Side-chain changes in a minibinder against a Bdellovibrionales repeat protein

The target is a Tetratrico peptide repeat group 5 domain-containing protein from Bdellovibrionales, possibly just one domain of it: MLKEKLVEAIALRKNNKPQEAETLFKELLKDYPEDAEVNYQMAWTCDFMGKESDAVPFYEKAIANGLVTDRDGAMLGLGSTFRCLGEYEKSLKVFDQALTEFPDHRSIKVFRALTLYNLGRAEESVSQLLIQLIETTSDTEIKSYDRALRFYSDKLNETWK

The starting binder has 63 residues: GLLTKKEKKELLPKVFDEIENYVFEQVEEGGLPASEGEKKDIVRTLSKLEQEYKEKIEAQPDD

The binder lays two helices and their connecting loop across a mostly helical site. Helix 1 meets target Val110, Leu129, Leu133 and Tyr145, the loop meets target Trp44, Leu76 and Phe111, and helix 2 meets target Arg83, Leu114 and Tyr117. All structures and binding effects here are computed, not measured. Each candidate is made from the parent, meaning the best design so far, and its changes are carried forward only where stated.

1. Q: Does the binder bind the target better with Lys8Val? A: No, predicted binding is about the same. In helix 1, Lys8 rests against target Tyr152 and Trp160 and hydrogen-bonds to the latter's backbone. Valine keeps only Tyr152, while binder Lys56 picks up Trp160, perhaps compensating.

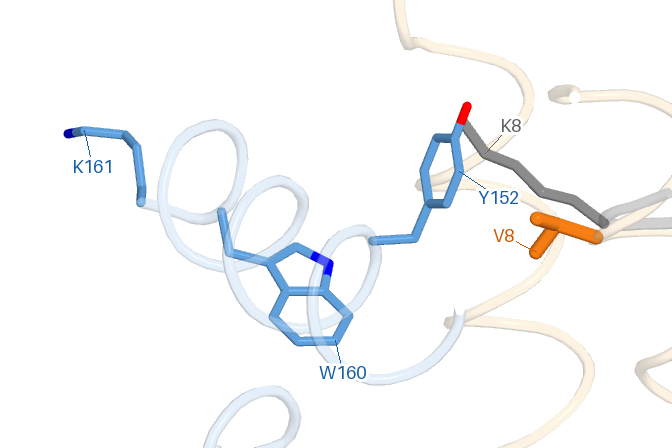
Lys8Val, with the old side chain gray, the new one orange, and target Tyr152, Trp160 and Lys161 blue. Throughout, dashed lines are the polar contacts of just the one model drawn; the discussion ignores those that don't recur across predictions.

2. Q: Would Leu32Ser make the binder better? A: Probably not; it looks unchanged in the model. The loop leucine lies against target Leu76, Ser80 and Phe111, whereas serine only grazes Trp44 and Leu76. New contacts elsewhere, including binder Val15 with target Leu149, may offset the loss.

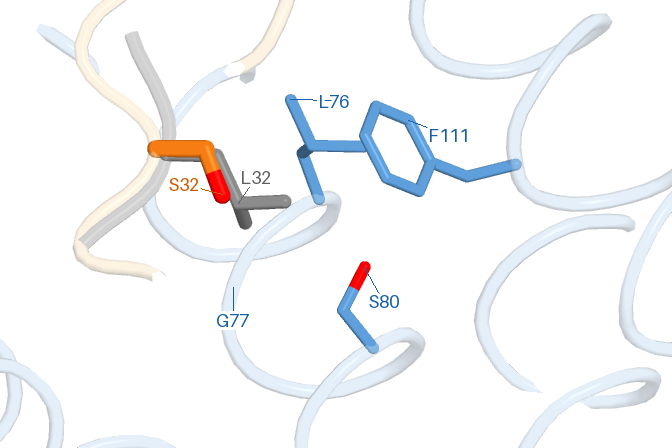
Leu32Ser beside target Leu76, Ser80 and Phe111.

3. Q: What is Lys8Ala likely to do to binding? A: Nothing much, the prediction says. Alanine gives up lysine's hold on target Tyr152 and Trp160 and finds no lasting partner. Together with the valine result, this suggests that the lysine's contacts are dispensable.

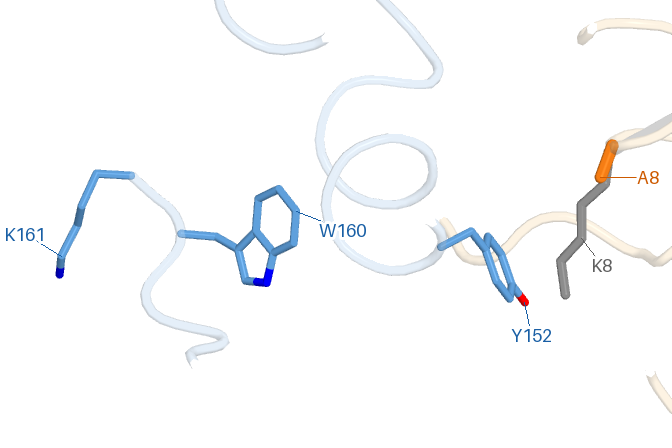
Lys8Ala beside target Tyr152, Trp160 and Lys161.

4. Q: If built, would a candidate with Leu11Val and Lys56His beat the parent? A: Probably not; they are expected to be even. Shortening Leu11 in helix 1 keeps target Tyr145 but loses Leu149. Position 56 in helix 2 only skims the target around Leu156 with either side chain, so little seems at stake there.

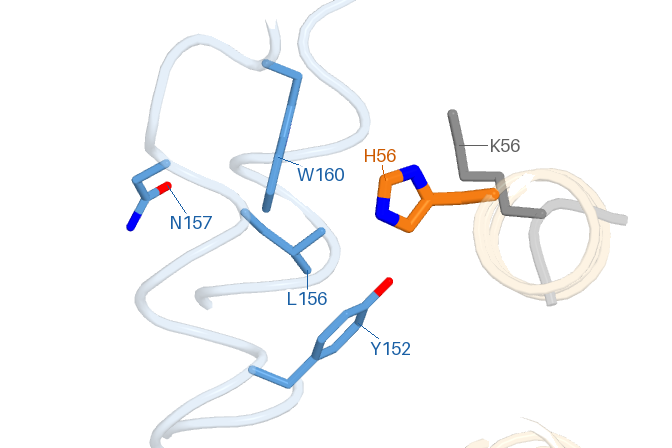
Lys56His near target Tyr152, Leu156, Asn157 and Trp160.

5. Q: How does Leu46Arg affect the bound state? A: The modelled bound state is destabilised. Leu46 in helix 2 sits against target Leu114, and with arginine the binder cannot be placed reliably. A long, charged side chain probably fits poorly on this nonpolar patch.

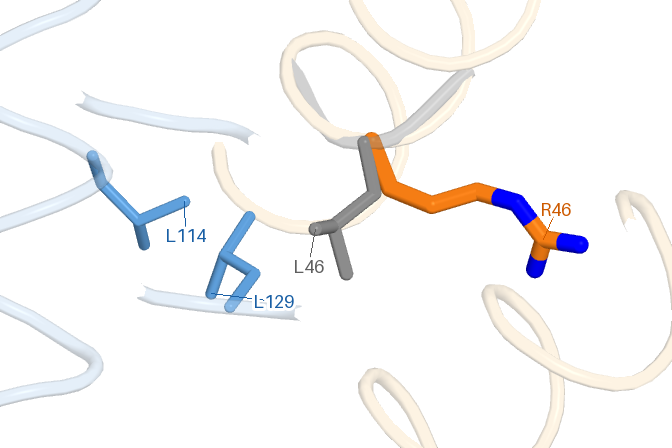
Leu46Arg with target Leu114 and Leu129.

6. Q: Do Lys8Tyr and Ser35Gln bring stronger binding than the parent's? A: No, predicted binding weakens. Tyr8 keeps target Tyr152 and trades Trp160 for Leu149. In the loop, Gln35 touches target Gly50 but loses serine's hydrogen bond to target Glu52. That loss is a plausible cause, though neither change is tested alone.

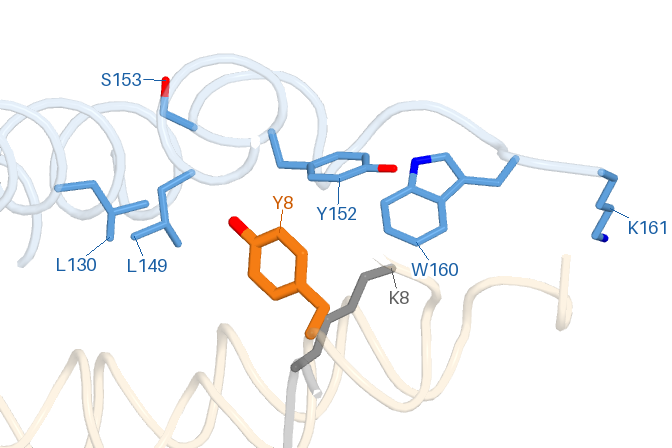
Lys8Tyr among target Leu149, Tyr152 and Trp160.

7. Q: Does the binder bind better with Gln60Met? A: No, computed binding is about the same. Gln60, in the binder's tail, leans on target Thr159 and Trp160, while methionine makes no settled contact. This peripheral position appears to contribute little.

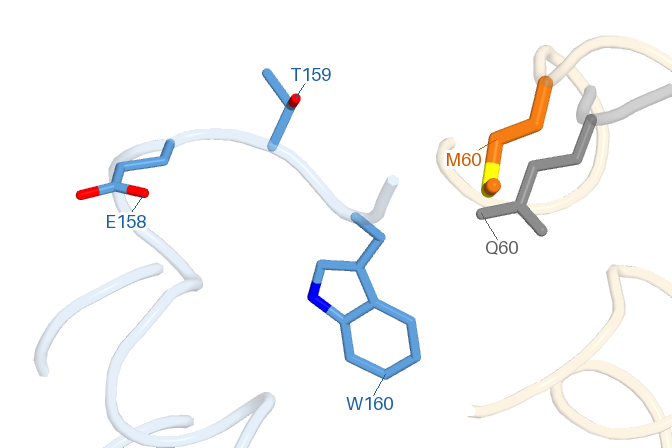
Gln60Met near target Glu158, Thr159 and Trp160.

8. Q: Would Tyr22Pro improve the binder? A: Probably not; it is predicted to be far worse. Tyr22 lies against target Arg106 and Val110, and the proline candidate has no dependable bound arrangement. Proline lacks the backbone hydrogen that helical bonding needs, so it probably disrupts helix 1.

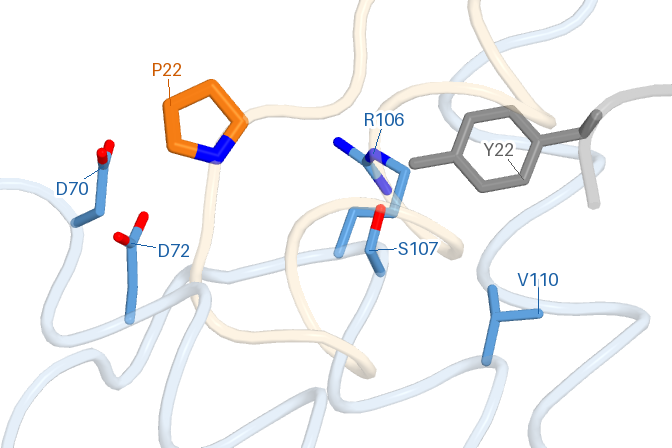
Tyr22Pro laid onto the parent's pose, near target Arg106, Ser107 and Val110.

9. Q: What is Leu11Val alone likely to do to binding? A: No effect is predicted. As in candidate 4, valine retains target Tyr145 and loses Leu149. A smaller nonpolar side chain seems sufficient here.

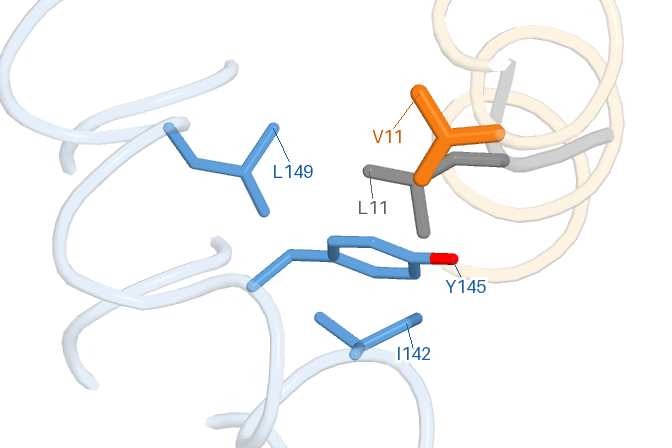
Leu11Val beside target Ile142, Tyr145 and Leu149.

10. Q: If built, would Glu52Ile beat the parent at binding? A: Most likely, yes, by the prediction. Binder Glu52 in helix 2 touches and hydrogen-bonds to target Tyr117, whereas isoleucine merely brushes Tyr117 and Ala122. These local contacts do not explain the gain, though removing a charge beside nonpolar surface may help. Elsewhere, the backbone of binder Gly31 gains a hydrogen bond to target Trp44. Glu52Ile is carried forward.

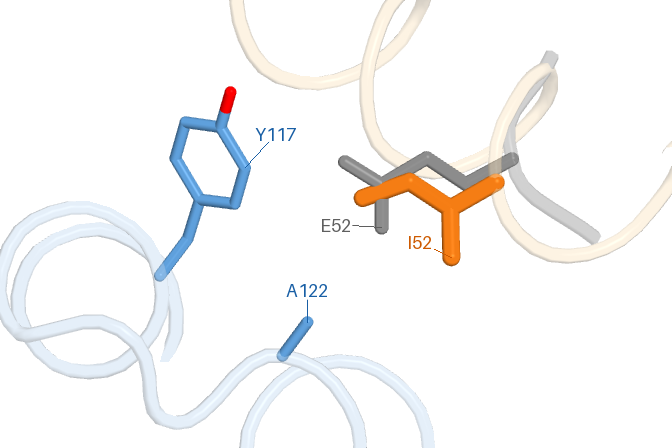
Glu52Ile beside target Tyr117 and Ala122.

11. Q: How do Ile42Trp and Leu49Ile affect the bound state? A: It is destabilised in the model. Both lie in helix 2. Trp42 keeps target Phe111 but loses Leu114, while Ile49 keeps target Tyr117 and exchanges Ala122 and Val126 for Leu129. Either tryptophan's bulk or isoleucine's branching near the backbone could spoil the fit.

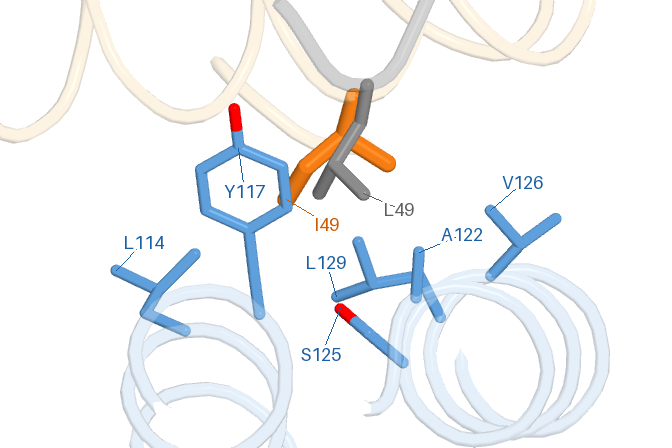
Leu49Ile among target Tyr117, Ala122, Val126 and Leu129.

12. Q: Does Leu32Phe bring stronger binding than the parent's? A: Yes, stronger binding is predicted. The parent's leucine touches target Leu76 and Phe111, and phenylalanine also reaches Ser80. The ring may cover this patch more fully, although serine's neutral result shows that size alone is no guide. This candidate becomes the parent.

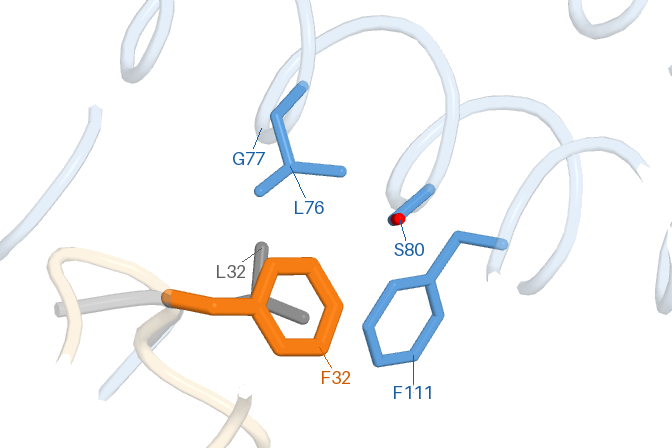
Leu32Phe beside target Leu76, Gly77, Ser80 and Phe111.

13. Q: Does the binder bind better with Asp41Ser? A: No, it is expected to bind about equally. A salt bridge from helix 2 to target Arg83 becomes a hydrogen bond. A neutral polar partner apparently serves that arginine as well as a charged one.

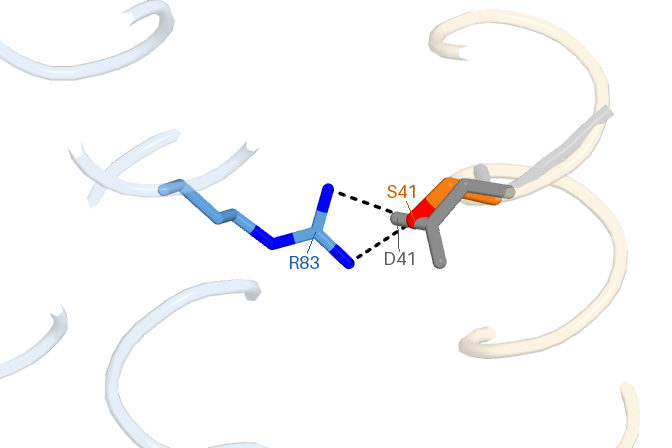
Asp41Ser beside target Arg83.

14. Q: Would Tyr22Leu make the binder better? A: Probably, yes; modelled binding improves. Leucine keeps tyrosine's contacts with target Val110 and Thr136 and adds Gln132 and Leu133. Nearby, binder Gln26 gains a hydrogen bond to the backbone of target Ser107. Unlike proline, leucine suits a helix, and it may nestle closer than the ring does. Tyr22Leu is kept.

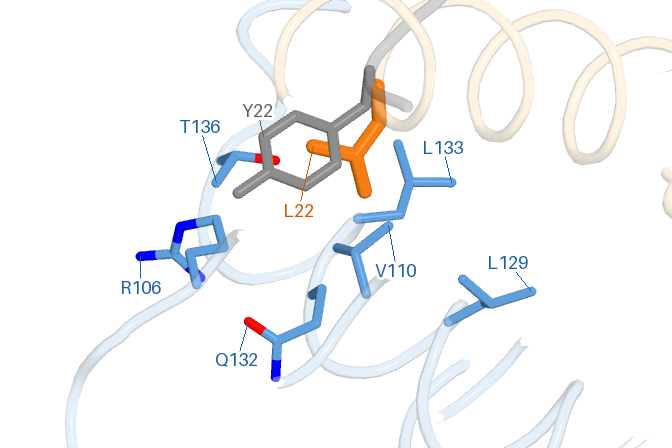
Tyr22Leu among target Val110, Gln132, Leu133 and Thr136.

15. Q: What is Glu38Met likely to do to binding? A: Likely nothing, as computed. In helix 2, methionine preserves the contact with target Cys84 and removes a negative charge close to target Glu52. Any repulsion there seems mild, perhaps because water screens it.

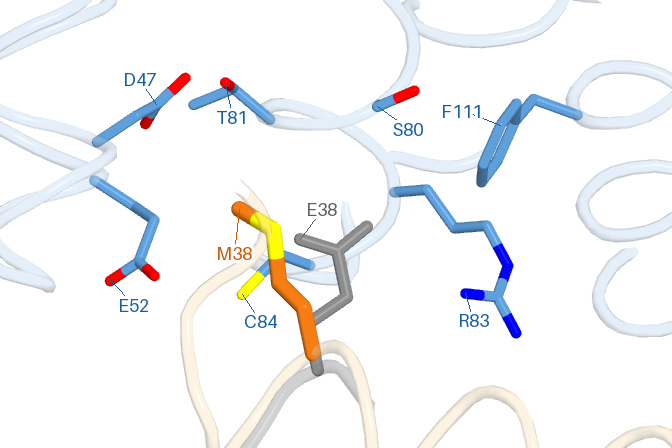
Glu38Met near target Glu52, Arg83 and Cys84.

16. Q: If built, would a candidate with Leu2Trp and Gln26Asp beat the parent? A: Probably not; it is predicted to fall short. Near the binder's start, Trp2 keeps target Ala148 and gains Arg147, but loses Phe151 and Tyr152, including a backbone hydrogen bond. In helix 1, the shorter Asp26 still bonds to target Ser107 but loses its backbone, along with Arg106 and Val110. Either change could be responsible.

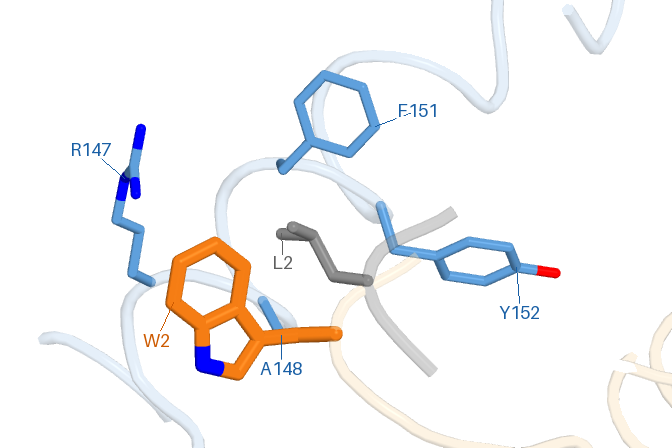
Leu2Trp beside target Arg147, Ala148, Phe151 and Tyr152.

17. Q: How do Ile19Tyr and Ile42Leu affect the bound state? A: The modelled complex is greatly destabilised. Ile19 in helix 1 meets target Leu129 and Leu133, and tyrosine adds Val126 and Leu130. Leu42 settles against target Phe111, which isoleucine only grazes in the parent. Binder Leu22, Leu49 and Lys56 all lose contacts, so the bulky tyrosine may wedge the surfaces apart, but its effect is not isolated.

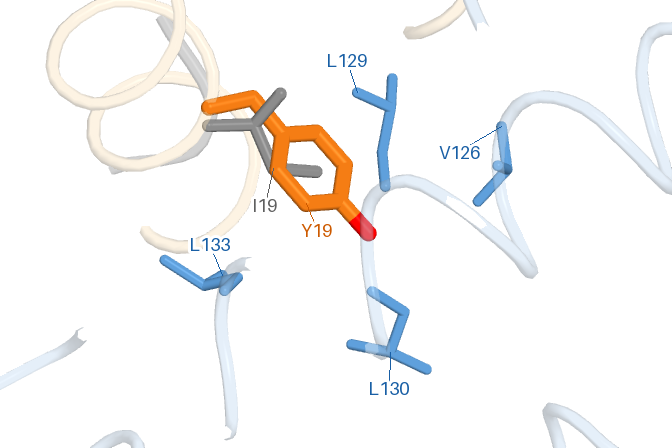
Ile19Tyr among target Val126, Leu129, Leu130 and Leu133.

18. Q: Do Phe32Leu and Leu49Met bring stronger binding than the parent's? A: Yes, predicted binding strengthens. Restoring Leu32 trades target Gly77 for Phe111. Met49 keeps target Tyr117 and Val126 and exchanges Ala122 and Ser125 for Leu114 and Leu129. Flexible, unbranched methionine may follow this nonpolar surface better than leucine or isoleucine, though the gain belongs to the pair. Both changes are kept.

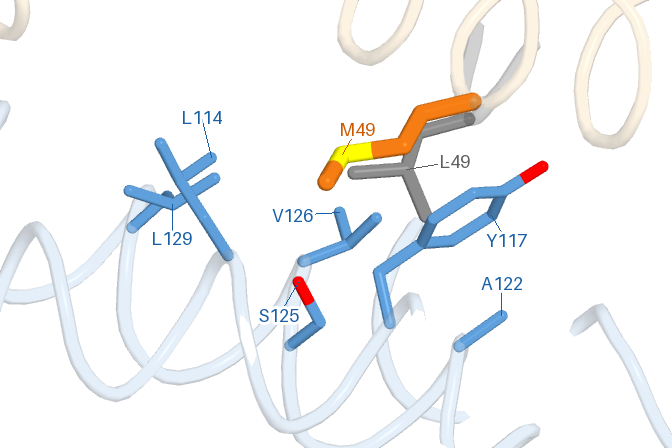
Leu49Met among target Leu114, Tyr117, Val126 and Leu129.

Candidate 18 is the best of the series and is predicted to bind far better than the start, from which it differs by Tyr22Leu, Leu49Met and Glu52Ile: GLLTKKEKKELLPKVFDEIENLVFEQVEEGGLPASEGEKKDIVRTLSKMEQIYKEKIEAQPDD

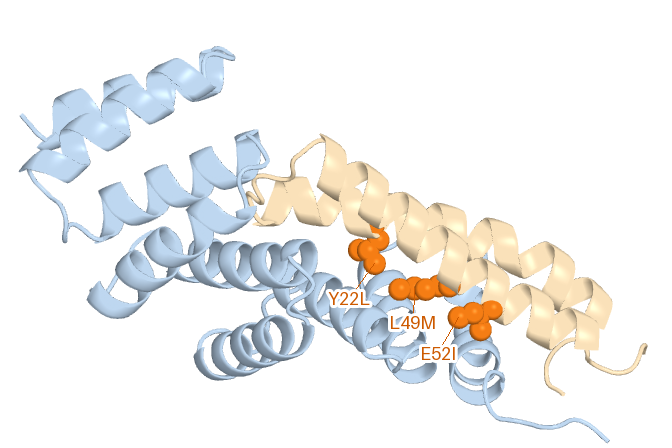
The final complex, with the target pale blue, the binder pale orange, and Tyr22Leu, Leu49Met and Glu52Ile as orange spheres.

For this target, the predictions favor medium-sized nonpolar side chains on the binder's helices. Binder Ile19, Leu22 and Val23 cover target Val110, Phe111, Leu129 and Leu133, while binder Met49 and Ile52 lie around target Tyr117. In the loop, binder Pro33 meets target Trp44 and Phe48, and position 32 takes leucine or phenylalanine, the latter doing better as a lone change. Polar contacts border this core: binder Gln26 with target Ser107, binder Ser35 with target Glu52, and binder Asp41 and Thr45 with target Arg83. Binder positions 8, 11, 38, 41 and 60 tolerate the single changes tried.

The predictions argue against proline at binder position 22 and arginine at 46. Less certainly, because the evidence comes from paired changes, they discourage large aromatic rings at 19 and 42 and changes that sacrifice the hydrogen bonds of binder Gln26 or Ser35.